# Editing a minibinder against a Rhodanobacter lipoprotein

The target is a Rhodanobacter lipoprotein with a Yx(FWY)xxD motif, and the sequence used may be one domain of it. Its binding site combines a short helical stretch with neighbouring loops.

Target sequence: MFRRVAMLLMLSGTAAAGAVPQRGAQGVLVGSGGQTLYTYDLDGSSGHSRCDGSCAVVWPPYLADSQARPIGDYSVTTRTDGSRQWAYRKHPLYLFAGDDKPGDRDGDGVNGSWHVVP

Starting binder, 74 residues: QTIEELIEEVVKELKKFNPRSERYKAVLIFFQLFLENADKLDEEQIEKLLRIILKLVKKFKKLEEEEKEKKKHQ

Here is the predicted structure of the unmutated complex.
């Protein structure tokens, strides 16, 4: 129940900000709810997201709240709409709408451009 | 289930979707990108990606129905 409620709220409501990413049990970066995080090759290490509009519906940005601060390899970048997005080593971080629960990593390798973060 | 059957199911589910929806447009673009790159994929990769696309279509349709229900109660 708790896990399904958390996932449903993130998919159906306002894009909720999350805490600084962590390494999950599988050794890849996860968000505060245990959701697998991804990088997009077209972003590179620029610190700028190239995934907006329809791209962001499928790959929602992993948002940072107004109190989030850079720490270690994690930083915060500003999207063109003014929202704040976590980045790892200047690679903006995303969720994948096709993942249903913590531990899912169905976005890995999609179109050769989307990758989990070891 | 064959790749052709999966493609037919994706198309069938897309036809049931609201064509003015942002989610419909997003899944359609995602599906188009798959079609443009399919020649570079082996059969296992094609099947996996088609199953992901089908899941997205169904999931997004469910989310739109849930959002309509929430608006009825506001």
């Amino acid at each position: 129940m708790f896990r399904r409620v958390a996932m449903l709220l993130m998919l159906s409501g306002t894009a909720a900000a999350g805490a600084v990413p962590q390494r999950g049990a599988q050794g890849v970066l996860v968000g505060s709810g245990g959701q697998t995080l991804y990088t997009y090759d077209l972003d590179g290490s620029s610190g700028h997201s190239r995934c907006d509009g329809s791209c962001a519906v499928v790959w929602p940005p992993y948002l940072a709240d107004s109190q989030a601060r850079p720490i270690g390899d994690y930083s915060v970048t500003t999207r063109t709409d003014g929202s704040r997005q976590w980045a790892y080593r200047k690679h903006p971080l995303y969720l994948f709408a096709g993942d249903d629960k913590p531990g899912d990593r169905d976005g890995d390798g999609v179109n050769g451009s989307w990758h989990v973060v070891p | 289930q064959t790749i052709e059957e999966l493609i037919e199911e994706v198309v069938k589910e897309l036809k049931k979707f609201n064509p003015r929806s942002e989610r419909y447009k997003a899944v359609l673009i995602f599906f188009q990108l798959f079609l443009e790159n399919a020649d570079k994929l082996d059969e296992e990769q094609i099947e996996k990606l088609l199953r992901i696309i089908l899941k997205l279509v169904k999931k997004f349709k469910k989310l739109e129905e849930e959002e309509k229900e929430k608006k009825k109660h506001q």

The target's helical stretch presents Ser54, Val57 and Val58. Its loops supply the nonpolar Trp59, Phe96, Ala97 and Val110, along with Gly98, Asn111 and the acidic Asp99, Asp100, Asp106 and Asp108. The binder faced this surface with its second and third helices.

All structures and outcomes described here are model predictions, and none was measured in an experiment. Each trial edited the current lead, meaning the best design up to that point, and was compared with it.

## Trial 1: Lys25 to Ser and Phe30 to Ala

Changing Lys25 to Ser and Phe30 to Ala, both in helix 2, was predicted to impair binding severely. Lys25 had only grazed the target's Ser54, whereas Phe30 had rested against its Val58, Phe96 and Val110. The variant could not be placed reliably on the target. Alanine's methyl group cannot fill the space of a ring, so lost hydrophobic contact is the likelier cause, though the edits were not separated.

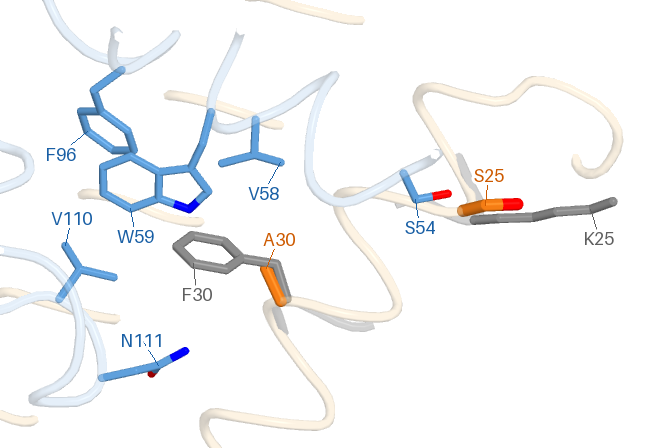
Phe30 to Ala and Lys25 to Ser near the target's Ser54, Val58, Phe96 and Val110, with old side chains gray, new ones orange and target residues blue. The close-ups each come from a single predicted structure, whose polar contacts are dashed; a bond that most other predictions lack is treated as absent in the text.

## Trial 2: Ala26 to Val and Leu56 to Phe

Ala26 to Val in helix 2, with Leu56 to Phe in helix 3, greatly impaired predicted binding. Ala26 had sat against the target's Ser54 and Val57, and Leu56 against its Phe96, Ala97 and Gly98. No trustworthy binding arrangement emerged. Both edits added bulk where the surfaces already met, so either may have caused crowding.

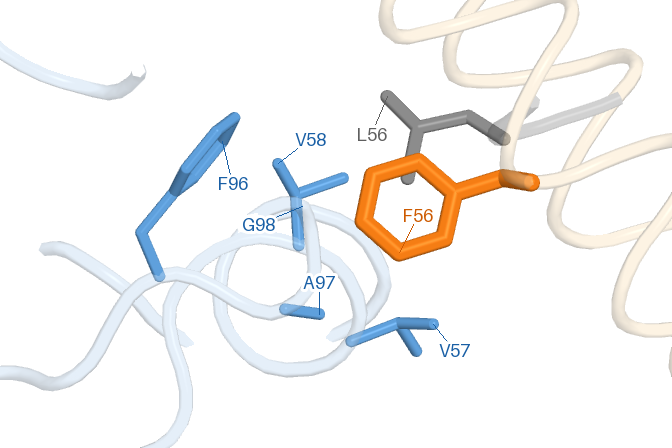
Leu56 to Phe beside the target's Val58, Phe96, Ala97 and Gly98.

## Trial 3: Arg23 to Glu and Leu63 to Ser

A large loss of binding was predicted for Arg23 to Glu with Leu63 to Ser. Arg23, in helix 2, had brushed the target's Val57, and Leu63, in helix 3, had leaned on its Leu11. The variant's placement was uncertain. Reversing a charge near an acidic site or giving up a nonpolar contact could each have contributed.

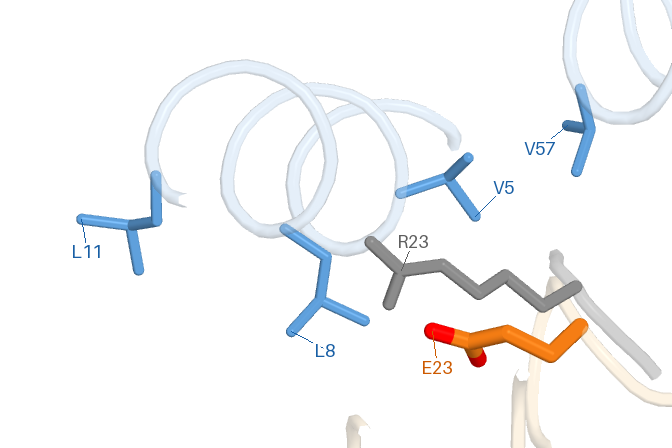
Arg23 to Glu with the target's Leu8, Leu11 and Val57.

## Trial 4: Leu56 to Ala and Glu66 to Asp

Two edits in helix 3, Leu56 to Ala and Glu66 to Asp, were predicted to impair binding sharply. Again no dependable complex was found. Glu66 had made no lasting contact, so suspicion falls on Leu56, where alanine would leave a gap over the target's Phe96, Ala97 and Gly98.

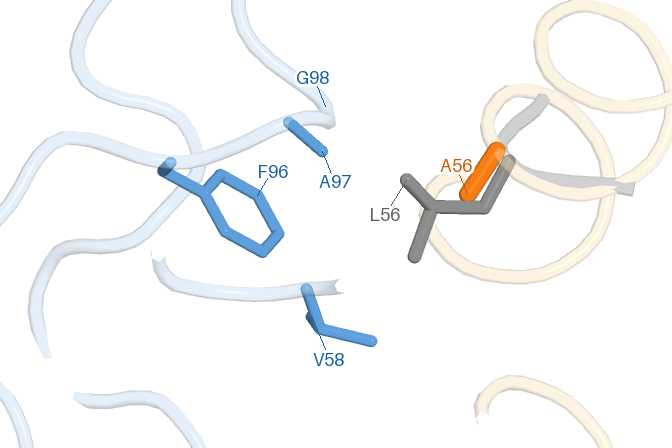
Leu56 to Ala, laid onto the earlier design's pose, by the target's Phe96, Ala97 and Gly98.

## Trial 5: Lys55 to Val and Phe60 to Leu

With Lys55 to Val and Phe60 to Leu in helix 3, predicted binding was much impaired. Lys55 had formed salt bridges with the target's Asp100 and Asp106 and a hydrogen bond to its Gly98 backbone, which valine's side chain cannot do. Phe60 had covered the target's Val57 and Ala97. The variant lacked a reliable placement, leaving each edit's share unknown.

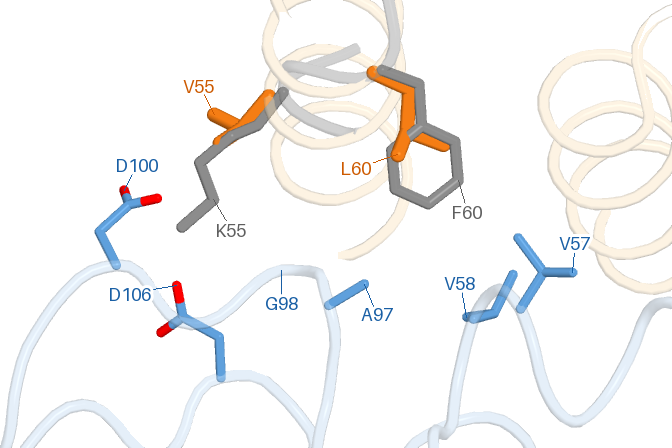
Lys55 to Val and Phe60 to Leu, laid onto the earlier design's pose, near the target's Val57, Ala97, Asp100 and Asp106.

## Trial 6: Ala26 to Ile and Phe60 to Pro

Ala26 to Ile with Phe60 to Pro was predicted to impair binding heavily. Both original residues had touched the target's Val57, and the variant had no convincing docked position. Isoleucine may have been too bulky at position 26. Proline, which lacks a backbone NH for helical hydrogen bonding, may also have bent helix 3.

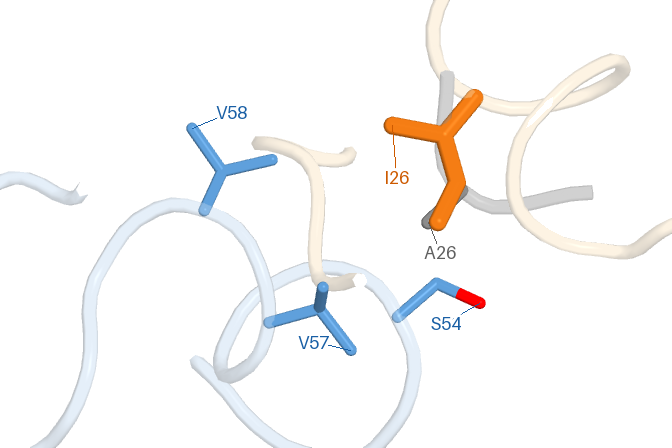
Ala26 to Ile next to the target's Ser54, Val57 and Val58.

## Trial 7: Ile29 to Glu and Glu67 to Lys

Ile29 to Glu in helix 2 and Glu67 to Lys in helix 3 left predicted binding essentially unchanged. Glu29 skimmed the target's Ser54 as isoleucine had, and Lys67 lost a faint contact with its Ser12. The binder's Leu56 and Phe60 picked up the target's Val58, while Leu56 left its Phe96 and Gly98. These peripheral positions seemed to tolerate new charges, but the edits were not kept.

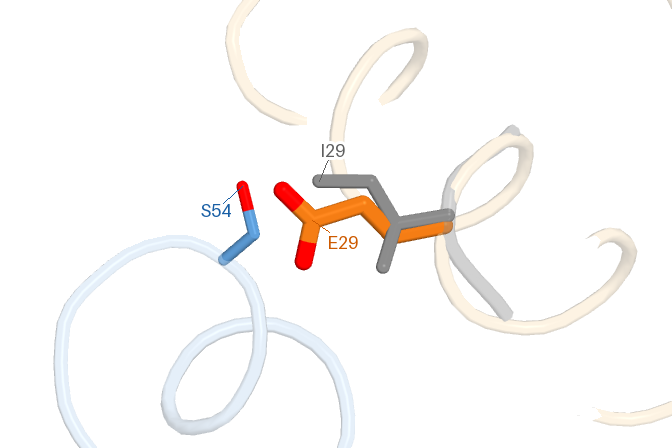
Ile29 to Glu beside the target's Ser54.

## Trial 8: Arg23 to Trp and Phe30 to Lys

Binding was predicted to be far weaker after Arg23 to Trp and Phe30 to Lys. No credible complex resulted. Lysine would bring a charge into the nonpolar patch of the target's Val58, Phe96 and Val110, where shedding water is costly. Tryptophan's bulk near the target's Val57 may have added to the problem.

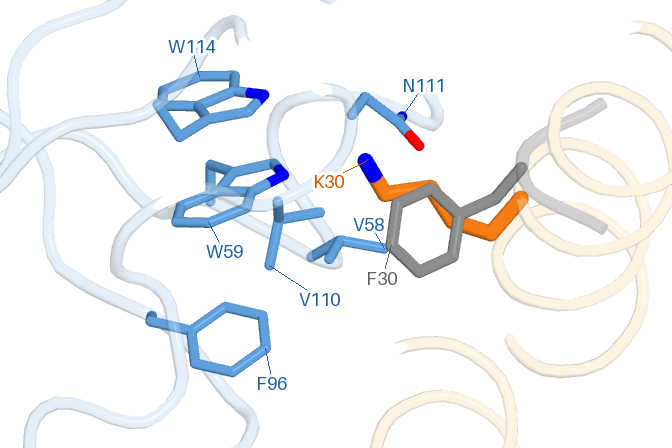
Phe30 to Lys among the target's Val58, Trp59, Phe96 and Val110.

## Trial 9: Lys25 to Leu and Ala26 to Val

The neighbouring edits Lys25 to Leu and Ala26 to Val strongly impaired predicted binding. The model could not settle on a placement. Lys25 had been marginal to the interface, and enlarging Ala26 had now accompanied a large loss with different partner edits. This suggests little spare room against the target's Ser54 and Val57, although branched valine also suits helices less well than alanine.

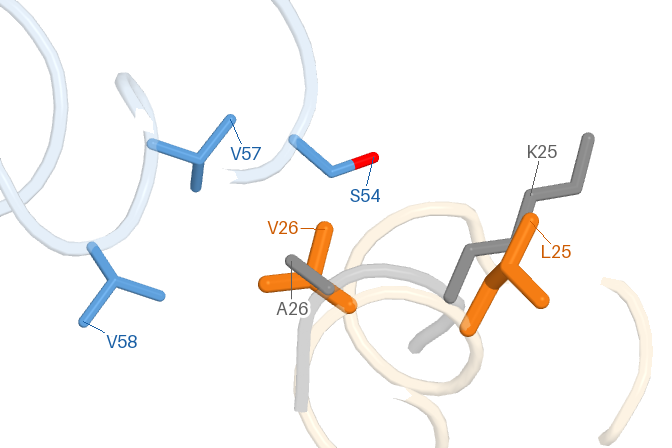
Ala26 to Val and Lys25 to Leu by the target's Ser54, Val57 and Val58.

## Trial 10: Phe60 to Met and Glu66 to Trp

For Phe60 to Met with Glu66 to Trp, no real change in binding was predicted. Met60 kept contact with the target's Val57 but not its Ala97, and position 66 stayed clear of the target. The binder's Leu56 traded the target's Phe96 and Gly98 for Val58. A long, flexible nonpolar chain could apparently stand in for the ring, though the current lead was retained.

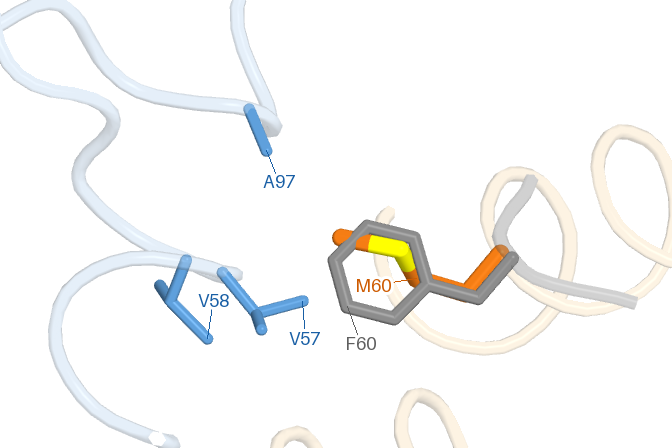
Phe60 to Met near the target's Val57, Val58 and Ala97.

## Trial 11: Lys40 to Pro and Lys48 to Arg

Lys40 to Pro in a loop, with Lys48 to Arg in helix 3, was predicted to improve binding. Lys48 had only just reached the target's Asp108, but Arg48 hydrogen-bonded to the backbone of its Asp106 and Asp108. Arginine's broad guanidinium group suits bridging backbone carbonyls. Position 40 made no sustained contact before or after, yet proline may have stiffened the loop, so neither edit earns sole credit. This variant became the current lead.

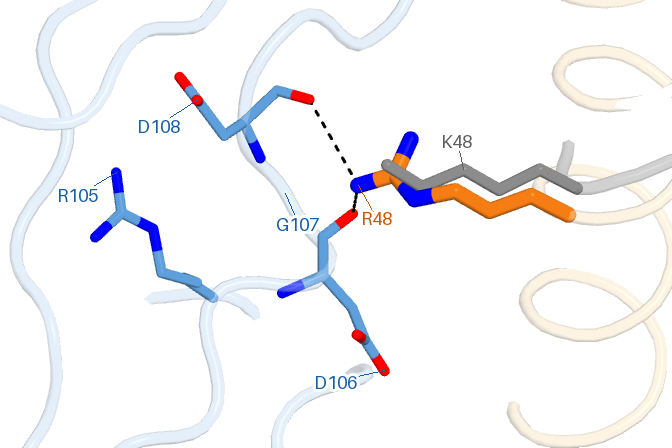
Lys48 to Arg alongside the target's Asp106, Gly107 and Asp108.

## Trial 12: Leu33 to Ile and Leu63 to Asn

Predicted binding was impaired by Leu33 to Ile in helix 2 with Leu63 to Asn. Ile33 pressed against the target's Asn111, which leucine had only brushed, while Asn63 lost the contact with its Leu11. That loss may have outweighed the gain, or a nonpolar branch may have been a poor partner for asparagine.

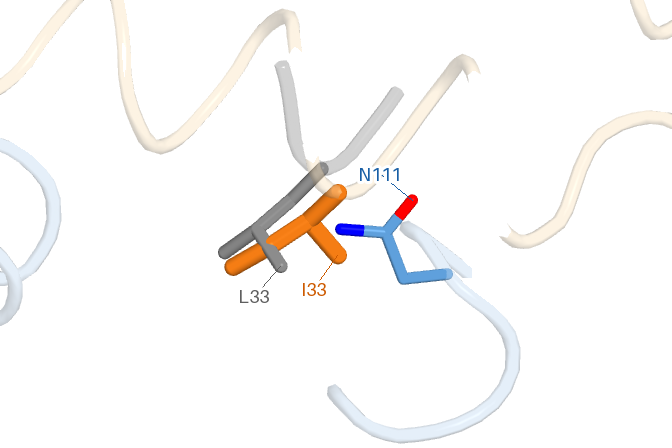
Leu33 to Ile beside the target's Asn111.

## Trial 13: Ile29 to Ser and Phe60 to Ser

Ile29 to Ser and Phe60 to Ser were together predicted to impair binding greatly. Position 29 still grazed the target's Ser54, but Ser60 no longer reached its Val57 or Ala97. Since position 29 had tolerated glutamate, the small, polar residue at position 60 was the more probable cause.

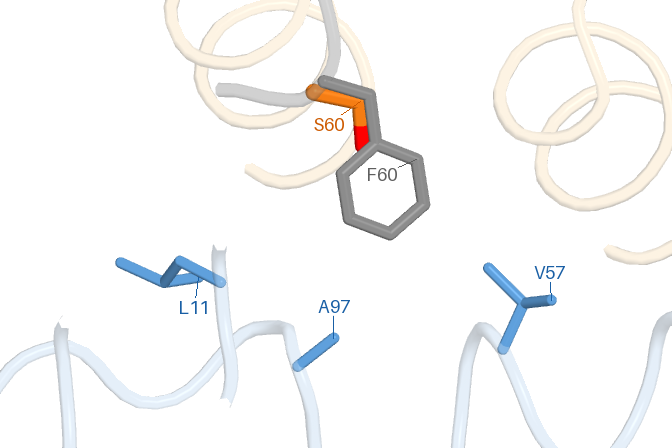
Phe60 to Ser with the target's Leu11, Val57 and Ala97.

## Trial 14: Arg23 to Pro and Leu56 to Val

The model predicted that Arg23 to Pro with Leu56 to Val would impair binding. Pro23 lost arginine's light contacts with the target's Leu11, Gly13 and Val57. Val56 kept the target's Phe96 but fell short of its Ala97 and Gly98. Alongside the alanine and phenylalanine variants, this hints that leucine's size and shape fitted best, though position 56 never changed alone.

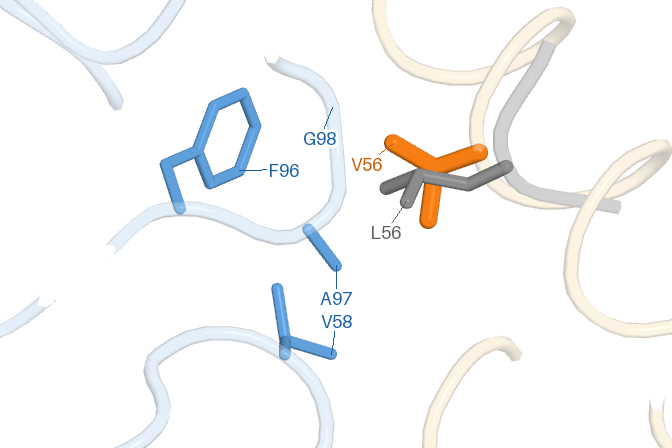
Leu56 to Val by the target's Phe96, Ala97 and Gly98.

## Trial 15: Arg23 to Gln and Phe30 to Gln

Arg23 to Gln plus Phe30 to Gln impaired predicted binding by a wide margin. Gln23 retained only a faint touch on the target's Val57. Gln30 met the target's Val58 but neither Phe96 nor Val110, and the binder's Leu56 also lost Phe96. Like alanine and lysine, glutamine was probably a poor substitute for a broad hydrophobic ring.

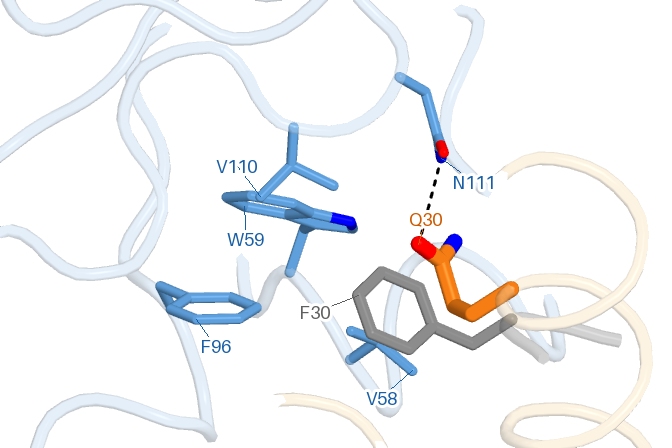
Phe30 to Gln among the target's Val58, Phe96 and Val110.

## Trial 16: Val27 to Ala and Leu33 to Glu

An improvement in binding was predicted for Val27 to Ala and Leu33 to Glu, both in helix 2. Position 27 stayed off the target, and Glu33 skimmed its Asn111 as leucine had. Elsewhere, the binder's Leu56 and Phe60 gained the target's Val58. Leu56 left the target's Phe96, Lys55 stopped resting against its Gly98, and Arg48 lost the hydrogen bond to its Asp106.

These contacts do not explain the gain, since a similar shift toward Val58 had been neutral in trial 7. Both edits were carried forward in the new current lead.

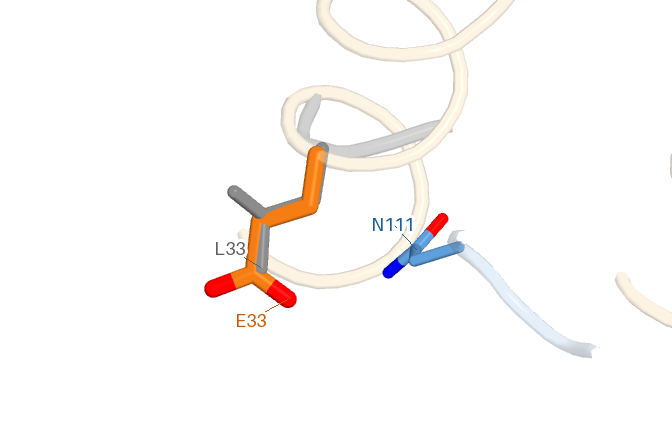
Leu33 to Glu next to the target's Asn111.

## Trial 17: Arg20 to Glu and Phe34 to Val

Predicted binding held about level with Arg20 to Glu in a loop and Phe34 to Val in helix 2. Position 20 remained away from the target, and position 34 still only brushed its Asn111. The binder's Lys55 settled against the target's Asp100, while Phe60 lost its Val58. The ring at position 34 appeared dispensable, but the current lead stayed as it was.

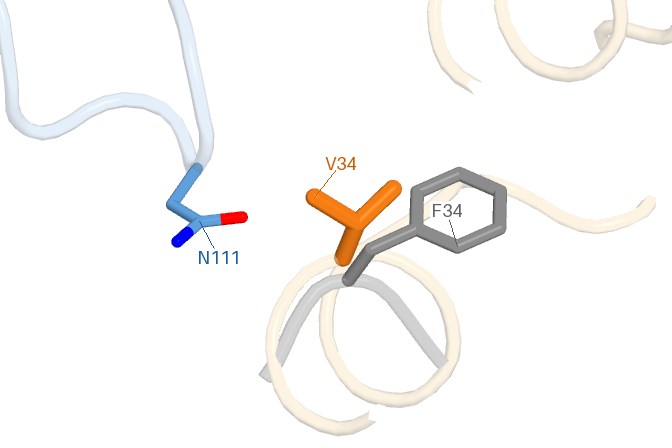
Phe34 to Val beside the target's Asn111.

## The final design

The best design came from trial 16 and was predicted to bind far better than the start, with a confidently modelled interface. It carried Val27 to Ala, Leu33 to Glu, Lys40 to Pro and Lys48 to Arg.

Final sequence: QTIEELIEEVVKELKKFNPRSERYKAALIFFQEFLENADPLDEEQIERLLRIILKLVKKFKKLEEEEKEKKKHQ

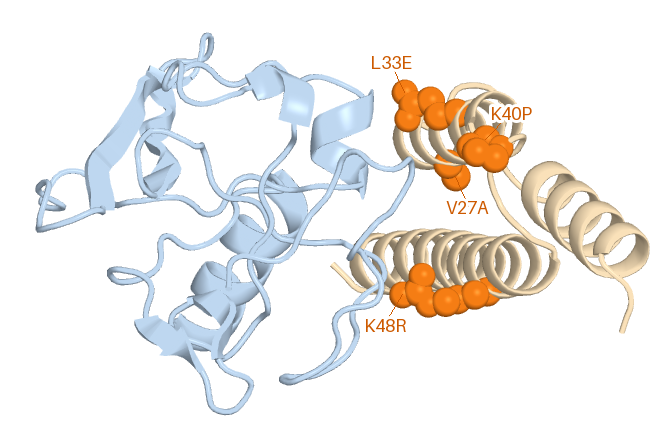
The final complex, with the target pale blue, the binder pale orange and side chains that differ from the start as orange spheres.

## What this target wants from a binder

The predictions favor a preserved hydrophobic centre, although the paired edits make conclusions about single positions tentative. On the binder, they favor phenylalanine at 30 against the target's Val58, Trp59, Phe96 and Val110, and leucine at 56 against its Val58 and Ala97. Position 60 suits phenylalanine or methionine over the target's Val57, while position 26 suits a residue as small as alanine. The binder's Leu49 and Ile52, never edited, extended this nonpolar face, and its Asn37 met the target's Asn111.

Along the target's acidic loop, the predictions favor positive charges that also donate hydrogen bonds. The binder's Lys55 paired with the target's Asp100 and Asp106, its unedited Lys59 paired with Asp100, and both bonded to the loop's backbone. Arginine at binder position 48 may help, though its bond to Asp106 did not persist.

The predictions argue against enlarging the binder's Ala26, resizing Leu56, removing the charge of Lys55, or putting small or polar residues at 30 and 60. Replacing Arg23 or Leu63 also always accompanied weaker predicted binding. Both gains came from edits at or beyond the rim of the interface, with the central residues kept.